User: What chemical problem does this site on ESAT-6, a type VII secretion system (Wss) protein from Thermomonosporaceae, pose for a 93-residue minibinder?
Target: MAGVLFDNPFYAKLGQAVNGVRKDAIDLERMLNSSFDVAQRAQRDPSFHSSVDNQRRQLRWALLSIVQAAEDALRNTPTKVTAEEAVLGGKGPYGSPSPW
Starting binder: MSKLKKLSDEEIEKELEELLKESNDPEEKEEIIRLRFIFKIAKAGGSKKKLKIARQYLAGKKRVKAVLKAGLISKEDIQKISKLFKKVVKILA

Structure prediction before any mutation:
Amino acid sequence: MAGVLFDNPFYAKLGQAVNGVRKDAIDLERMLNSSFDVAQRAQRDPSFHSSVDNQRRQLRWALLSIVQAAEDALRNTPTKVTAEEAVLGGKGPYGSPSPW
Amino acid sequence: MSKLKKLSDEEIEKELEELLKESNDPEEKEEIIRLRFIFKIAKAGGSKKKLKIARQYLAGKKRVKAVLKAGLISKEDIQKISKLFKKVVKILA
Repeated sequence: MAGVLFDNPFYAKLGQAVNGVRKDAIDLERMLNSSFDVAQRAQRDPSFHSSVDNQRRQLRWALLSIVQAAEDALRNTPTKVTAEEAVLGGKGPYGSPSPW
Repeated sequence: MSKLKKLSDEEIEKELEELLKESNDPEEKEEIIRLRFIFKIAKAGGSKKKLKIARQYLAGKKRVKAVLKAGLISKEDIQKISKLFKKVVKILA
């Protein structure tokens, strides 16, 4: 039986970082979509519009992919740790103090 | 697009090496090296969850590179994208 476990202090820090990534991704997509809209209004060529629409889709998928990676890292991070681990600042997503 | 299906372990390693060689940012290089190390540990331990994390990051990185080739994004905005990716690598590492 494992001994007494404590909240992993790294889990809370990581949760805050993941929330920041979500917010930054939303803000970045919004800003870049405005730039794509300006580009499409400046040029009426249907082939150019299709190219810009493809860039929107690729950007959206890119941002979704990296936000999901961050979220999955948080899910893979222990929520509870030993007293010794807590004193050392907690435990990362790979189950041991990260050399990172 | 069916490119979202799982990459083999060898394909993931190849993509990480390509990302490392293509990077001109020393901080990004260091973080890609850390991701490569995490991937090797996850592969040795058989962790499908950790491998999925590496795949998601790689998929995003490749898509951003395709967007950047179109030349529609300013240098200032490229830096903002890069900073976001650096934040994510820090989380993964």

Reply: The site is largely helical, with nonpolar side chains such as the target's V21, L32 and I66 lying among polar ones such as D24, Q58 and D72. A binder has to cover the greasy surface without stranding polar groups away from water. All structures here, and all gains or losses in binding, are computed rather than measured.

User: If the binder carries M1P+R34Q+D77S, does it lose grip on the target?

Reply: No, its predicted grip tightens greatly, and this variant becomes the parent. Positions 1 and 34 have no lasting target contact before or after. In helix 4, D77 lies against the target's L32, whereas serine only grazes L28, M31 and L32. Removing a charge beside nonpolar residues may help, though the swaps share the credit.

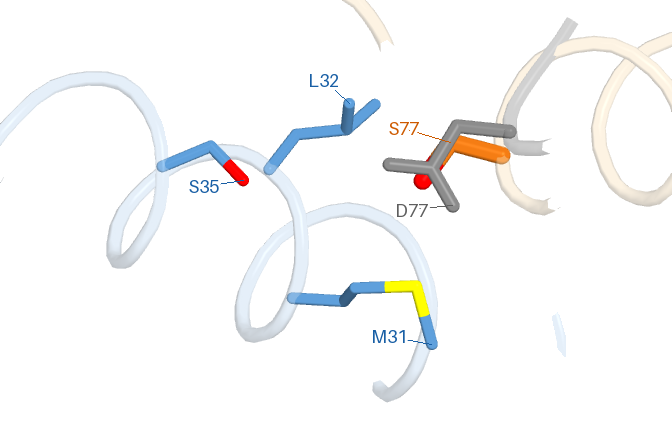
D77S near the target's M31, L32 and S35, with the old side chain gray, the new one orange and target residues blue. Throughout, dashed lines are the polar contacts of just the one model drawn; only those that persist from model to model count as bonds in the text.

User: Any binding penalty from R63Y+L72F+L84I?

Reply: Yes, a large predicted penalty, with no reliable placement on the target. In the parent, R63 in helix 3 hydrogen-bonds to the target's Q58, the loop residue L72 meets F36 and F48, and L84 in helix 4 covers V21, A25 and I66. Added rings and altered branching may spoil those fits.

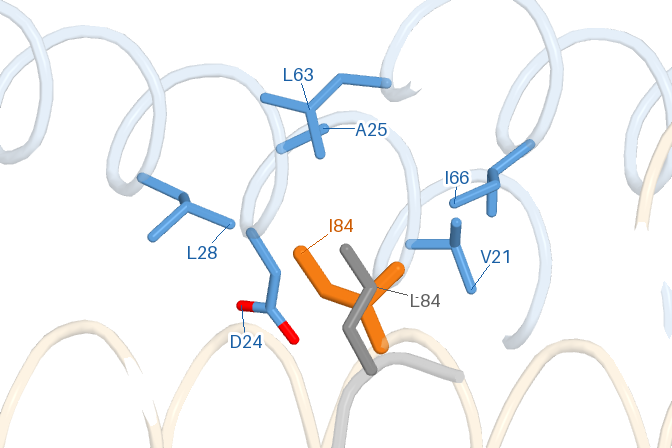
L84I among the target's V21, D24, A25, L28, L63 and I66.

User: Determine whether binding rises after Q56I+F85V+I91H.

Reply: No, predicted binding falls sharply, and the docking becomes uncertain. Isoleucine cannot reproduce Q56's side-chain hydrogen bonds to the target's D72 and A69 backbone. Valine has less reach than F85 toward I66, and histidine brings polarity where I91, late in helix 4, touches the target's L14, A17 and A70.

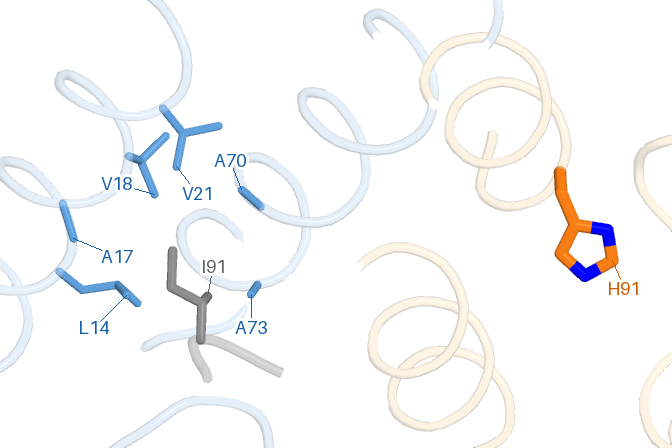
I91H, overlaid on the parent's pose, near the target's L14, A17, V18, V21, A70 and A73.

User: Does K50L+I53Y+I91Y hold on to the target more tightly?

Reply: Seemingly not; its modelled grip loosens greatly, leaving no trustworthy arrangement. The parent's K50 and I53, in helix 3, both touch the target's Y94, and I53 also meets A69 and D72. Tyrosines at 53 and 91 may be too bulky for surfaces that accommodate isoleucine.

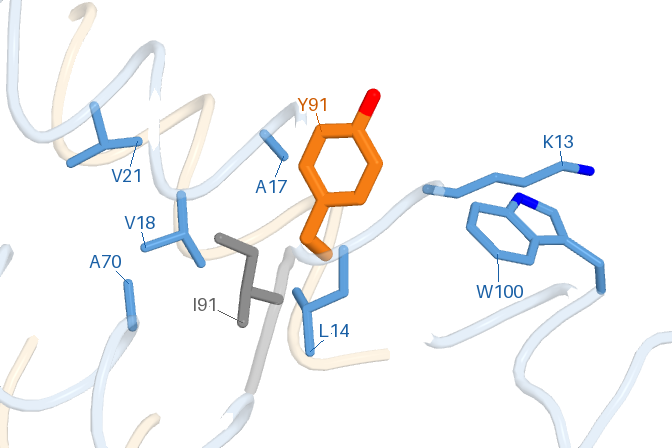
I91Y with the target's K13, L14, A17, V18, V21, A70 and W100.

User: Would K49N+Q56R+A70D lose grip?

Reply: Yes, its predicted grip loosens. N49 still touches the target's N76 but loses K49's hydrogen bond to it and the contact with Y94. R56 forms a salt bridge with D72 but gives up the bond to A69's backbone, while the binder's D70 touches Q55 as alanine does. The new salt bridge apparently fails to offset the other changes.

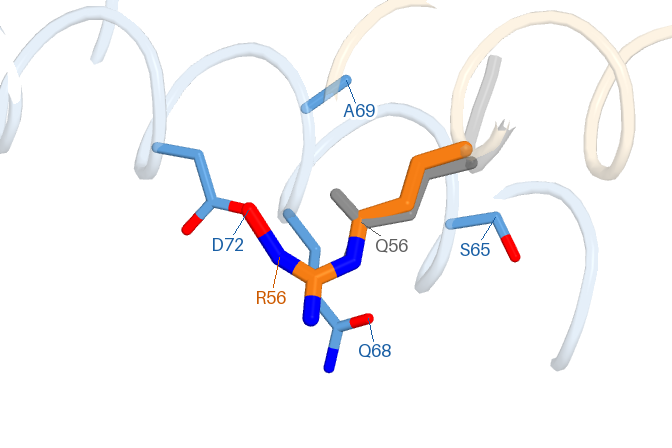
Q56R beside the target's S65, Q68, A69 and D72.

User: Any penalty from V64A+K87E+I91S?

Reply: Yes, a heavy one is predicted, and the complex is poorly defined. The parent's K87 forms a salt bridge with the target's D24, which glutamate would be expected to repel. Alanine and serine also remove nonpolar bulk where V64 meets A62 and I91 meets the L14 patch.

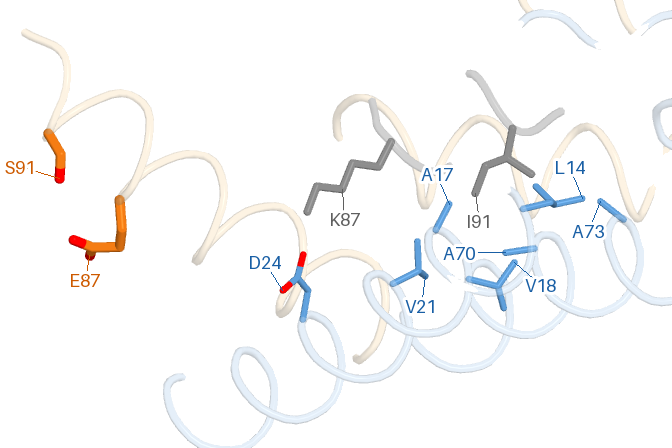
I91S and K87E, overlaid on the parent's pose, near the target's L14, A17, V21 and D24.

User: Determine whether binding rises with K52N+G60H+R63Y+K80V.

Reply: No, computed binding drops steeply, without a dependable pose. The parent's K52 only brushes the target's D72, and K80 rests on M31. G60 skims A62 and S65, so histidine may lack room there, especially with tyrosine replacing R63 one turn away.

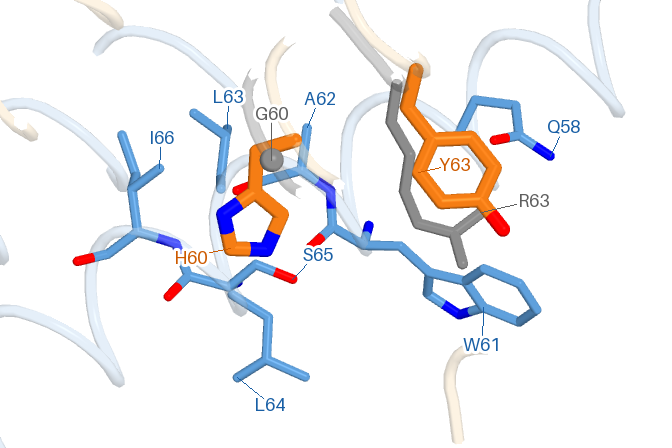
R63Y and G60H, overlaid on the parent's pose, near the target's Q58, W61, A62 and S65.

User: Does I53A+Y57Q+L72K hold on more tightly?

Reply: Seemingly not; the predicted hold is far weaker and its geometry unresolved. Alanine shortens I53's reach toward the target's A69, glutamine removes the Y57 ring from I66, and lysine brings charge to L72's place beside F36 and F48. Poorer nonpolar coverage is a plausible cause.

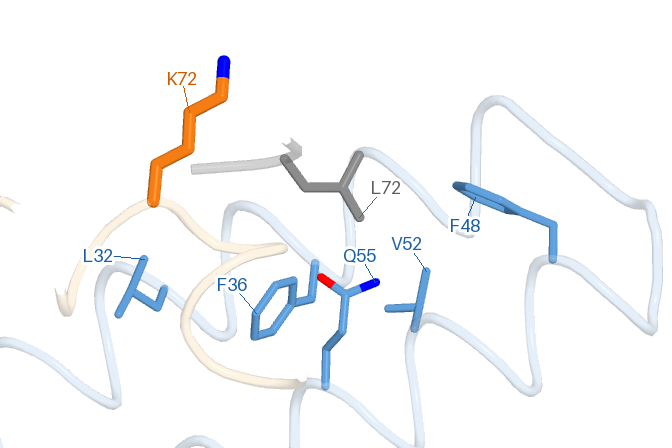
L72K, overlaid on the parent's pose, with the target's L32, F36, F48, V52 and Q55.

User: If I53E+R63K+V67L+I81R were made, would it lose grip?

Reply: Yes, severely in the prediction, which finds no convincing placement. Glutamate at 53 would approach the target's acidic D72, and arginine would replace I81 against nonpolar L28 and L32. The other swaps alter R63's bond to Q58 and V67's fit against Q55, Q58 and L59. The mismatched charges are reasonable suspects.

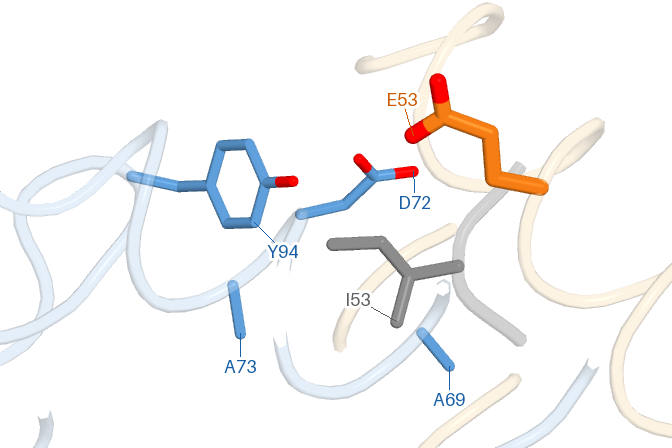
I53E, overlaid on the parent's pose, near the target's A69, D72, A73 and Y94.

User: Any binding penalty from Q56D+R63E+V64Q+A70Y?

Reply: Yes, a large computed penalty, with the binder's position in doubt. Aspartate turns Q56, a hydrogen-bond donor to the target's D72, into a like charge. Glutamate reverses the charge beside W61, glutamine adds polarity against A62, and tyrosine may crowd Q55.

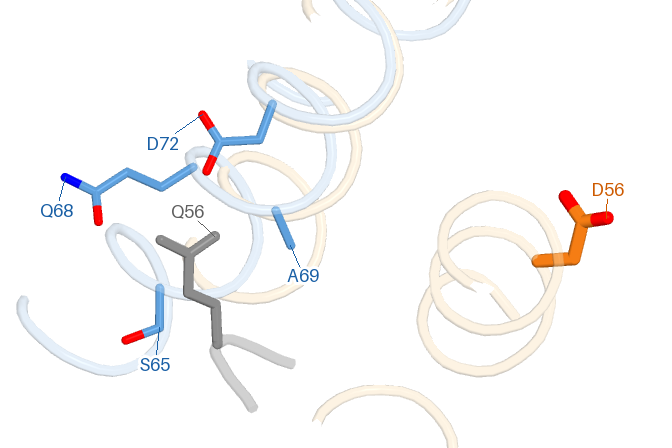
Q56D, overlaid on the parent's pose, beside the target's S65, Q68, A69 and D72.

User: Determine whether binding rises after Q56W+Y57P+F85M.

Reply: No, it is predicted to fall a long way, and no clear pose emerges. Tryptophan is unlikely to match Q56's hydrogen bonding, and proline may distort helix 3. The variant also removes the rings of Y57 and F85, both of which touch the target's I66 in the parent.

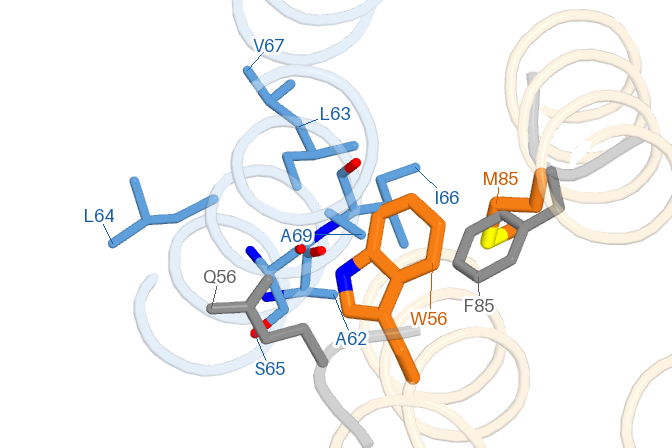
Q56W and F85M, overlaid on the parent's pose, near the target's A62, S65, I66 and A69.

User: Does Y57H+R63Q+V67I hold the target more tightly?

Reply: Seemingly not; its modelled grip is much looser. H57 scarcely reaches the target's I66. Q63 still touches W61 and A62, but hydrogen-bonds to A62's backbone instead of Q58. I67 keeps Q58 and L59, while both it and the binder's A70 lose Q55. Elsewhere, K50 gains a hydrogen bond to S96 and I91 reaches V18. Thinner coverage of I66 may outweigh those gains.

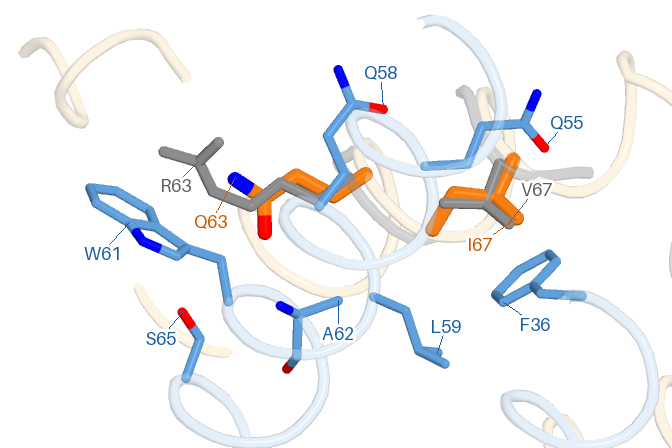
R63Q and V67I near the target's Q55, Q58, L59, W61 and A62.

User: Would I53M+L72F+K87H lose grip?

Reply: Yes, the expected grip loosens greatly, and the docking is unreliable. Mostly neutral histidine is a poor substitute for K87's salt bridge with the target's D24. Methionine and phenylalanine remain nonpolar but change the shapes presented to A69 and to F36 and F48, respectively.

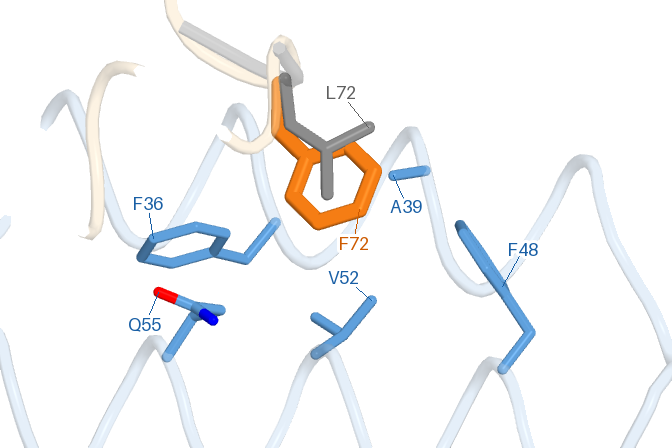
L72F among the target's F36, A39, F48, V52 and Q55.

User: Any penalty from A59E+G60E+L84V?

Reply: Yes, a steep predicted one, with no well-defined complex. The parent's tiny A59 and G60 just skim the target's S65, so glutamates may crowd that approach. Valine probably also falls short of L84's reach across V21, A25 and I66.

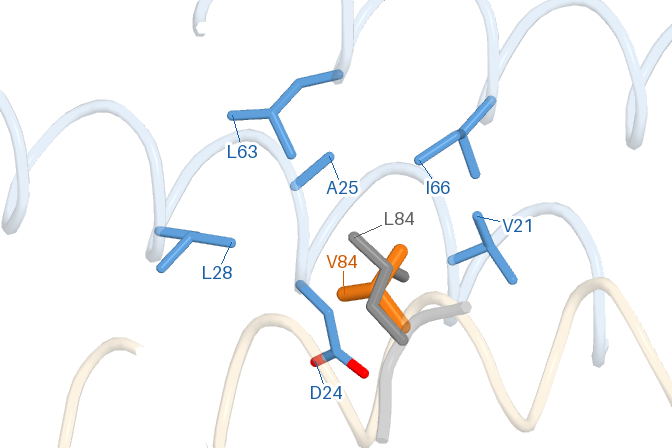
L84V with the target's V21, D24, A25, L28, L63 and I66.

User: Determine whether binding rises with R63S+L72I+K80Q.

Reply: No, computed binding falls substantially. S63 loses arginine's contacts with the target's Q58, W61 and A62, and I72 loses leucine's with F36 and F48. Q80 keeps M31 while adding L28 and a hydrogen bond to D24's backbone, and I91 gains V18, but these apparently cannot compensate. Even leucine's isomer may not fit at 72.

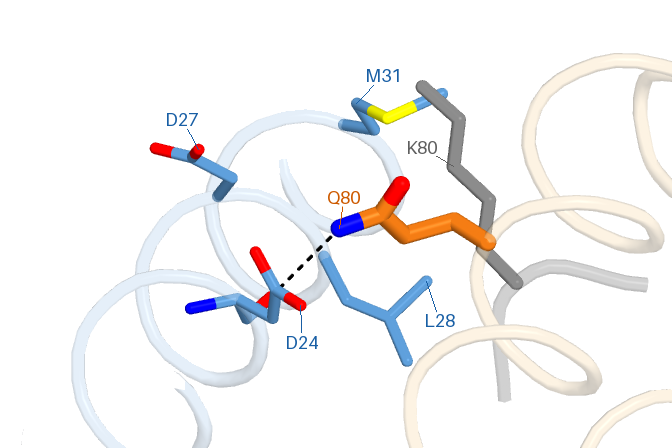
K80Q beside the target's D24, D27, L28 and M31.

User: Does S47D+R63Q+I81A hold on more tightly?

Reply: Seemingly yes; predicted binding improves, and this becomes the parent. Loop position 47 has no stable target contact either way. Q63 keeps the hydrogen bond to the target's Q58 and contact with A62, but leaves W61. A81 gives up L32 and only brushes L28.

Elsewhere, the binder's V64, L68 and E76 gain the target's L63, L32 and M31, respectively, while F85 and V88 lose I66 and A70 loses Q55. The smaller residue at 81 may let the helices resettle. R63Q also appears in a much weaker variant, so it cannot simply take the credit.

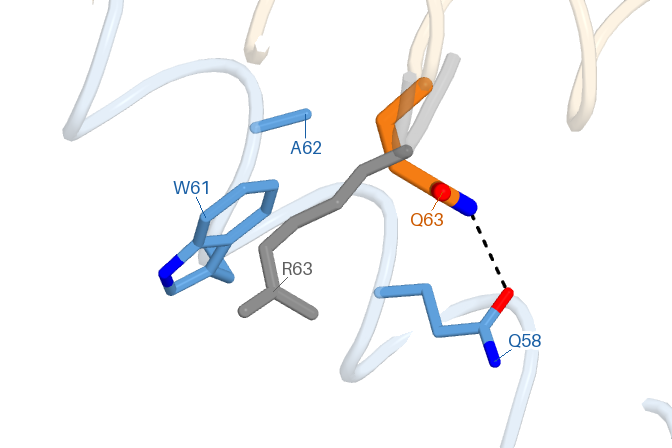
R63Q with the target's Q58, W61 and A62.

User: If I53S+V64L+V67I+K80R were made, would it lose grip?

Reply: No, its predicted grip tightens, and these swaps carry forward. L64 meets the target's I66 where valine meets L63, and I67 adds Q58 to its contact with L59. S53 sits only lightly near A69 and D72. R80 keeps M31 but loses D27 and L28, and L84 loses D24 and A25. Fuller packing along helix 3 may outweigh these losses, though no swap is isolated.

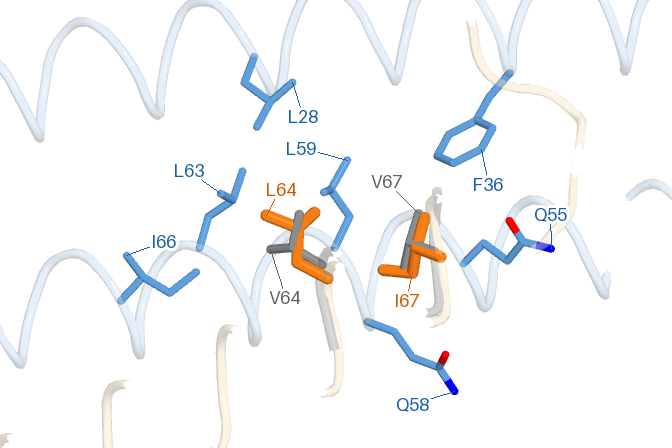
V64L and V67I near the target's Q58, L59, L63 and I66.

User: Which design comes out best overall?

Reply: That last variant, with a confidently modelled interface and far better predicted binding than the start. It carries M1P+R34Q+S47D+I53S+R63Q+V64L+V67I+D77S+K80R+I81A.
Final binder: PSKLKKLSDEEIEKELEELLKESNDPEEKEEIIQLRFIFKIAKAGGDKKKLKSARQYLAGKKQLKAILKAGLISKESIQRASKLFKKVVKILA

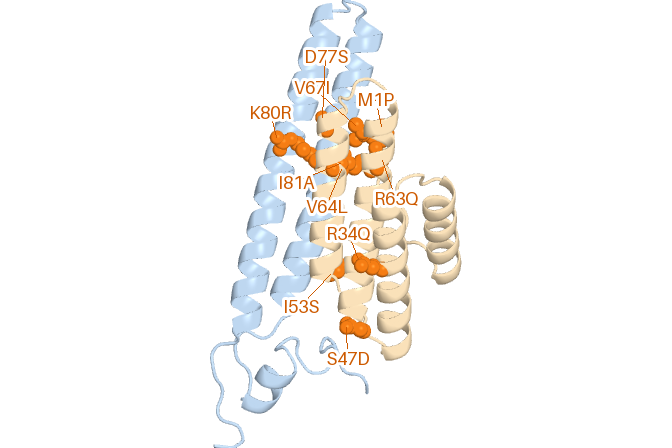
The final complex, with the target pale blue, the binder pale orange and side chains that differ from the start as orange spheres.

User: What does this target want from a binder?

Reply: Because the swaps come in groups, advice for any one position is an inference. The predictions favor well-fitted nonpolar side chains: Y57, L64 and L84 on the target's I66, I67 on L59, L68 and I73 on L32, L72 on F36, L84 and V88 on V21, and I91 against L14, A17, V18 and A70.

They also favor K87 paired with the target's D24, glutamine at 56, which finally hydrogen-bonds to Q68, and glutamine or arginine at 63 beside Q58. Small residues appear to suit 59 and 60, and are accepted at 53, 77 and 81 in the final combination.

The predictions argue against acids facing the target's D24 or D72, charges against its nonpolar patches, and bulk at 60. Every variant replacing the binder's Q56, Y57, L72, L84, F85, K87 or I91 is predicted to bind worse, so even conservative swaps there deserve caution.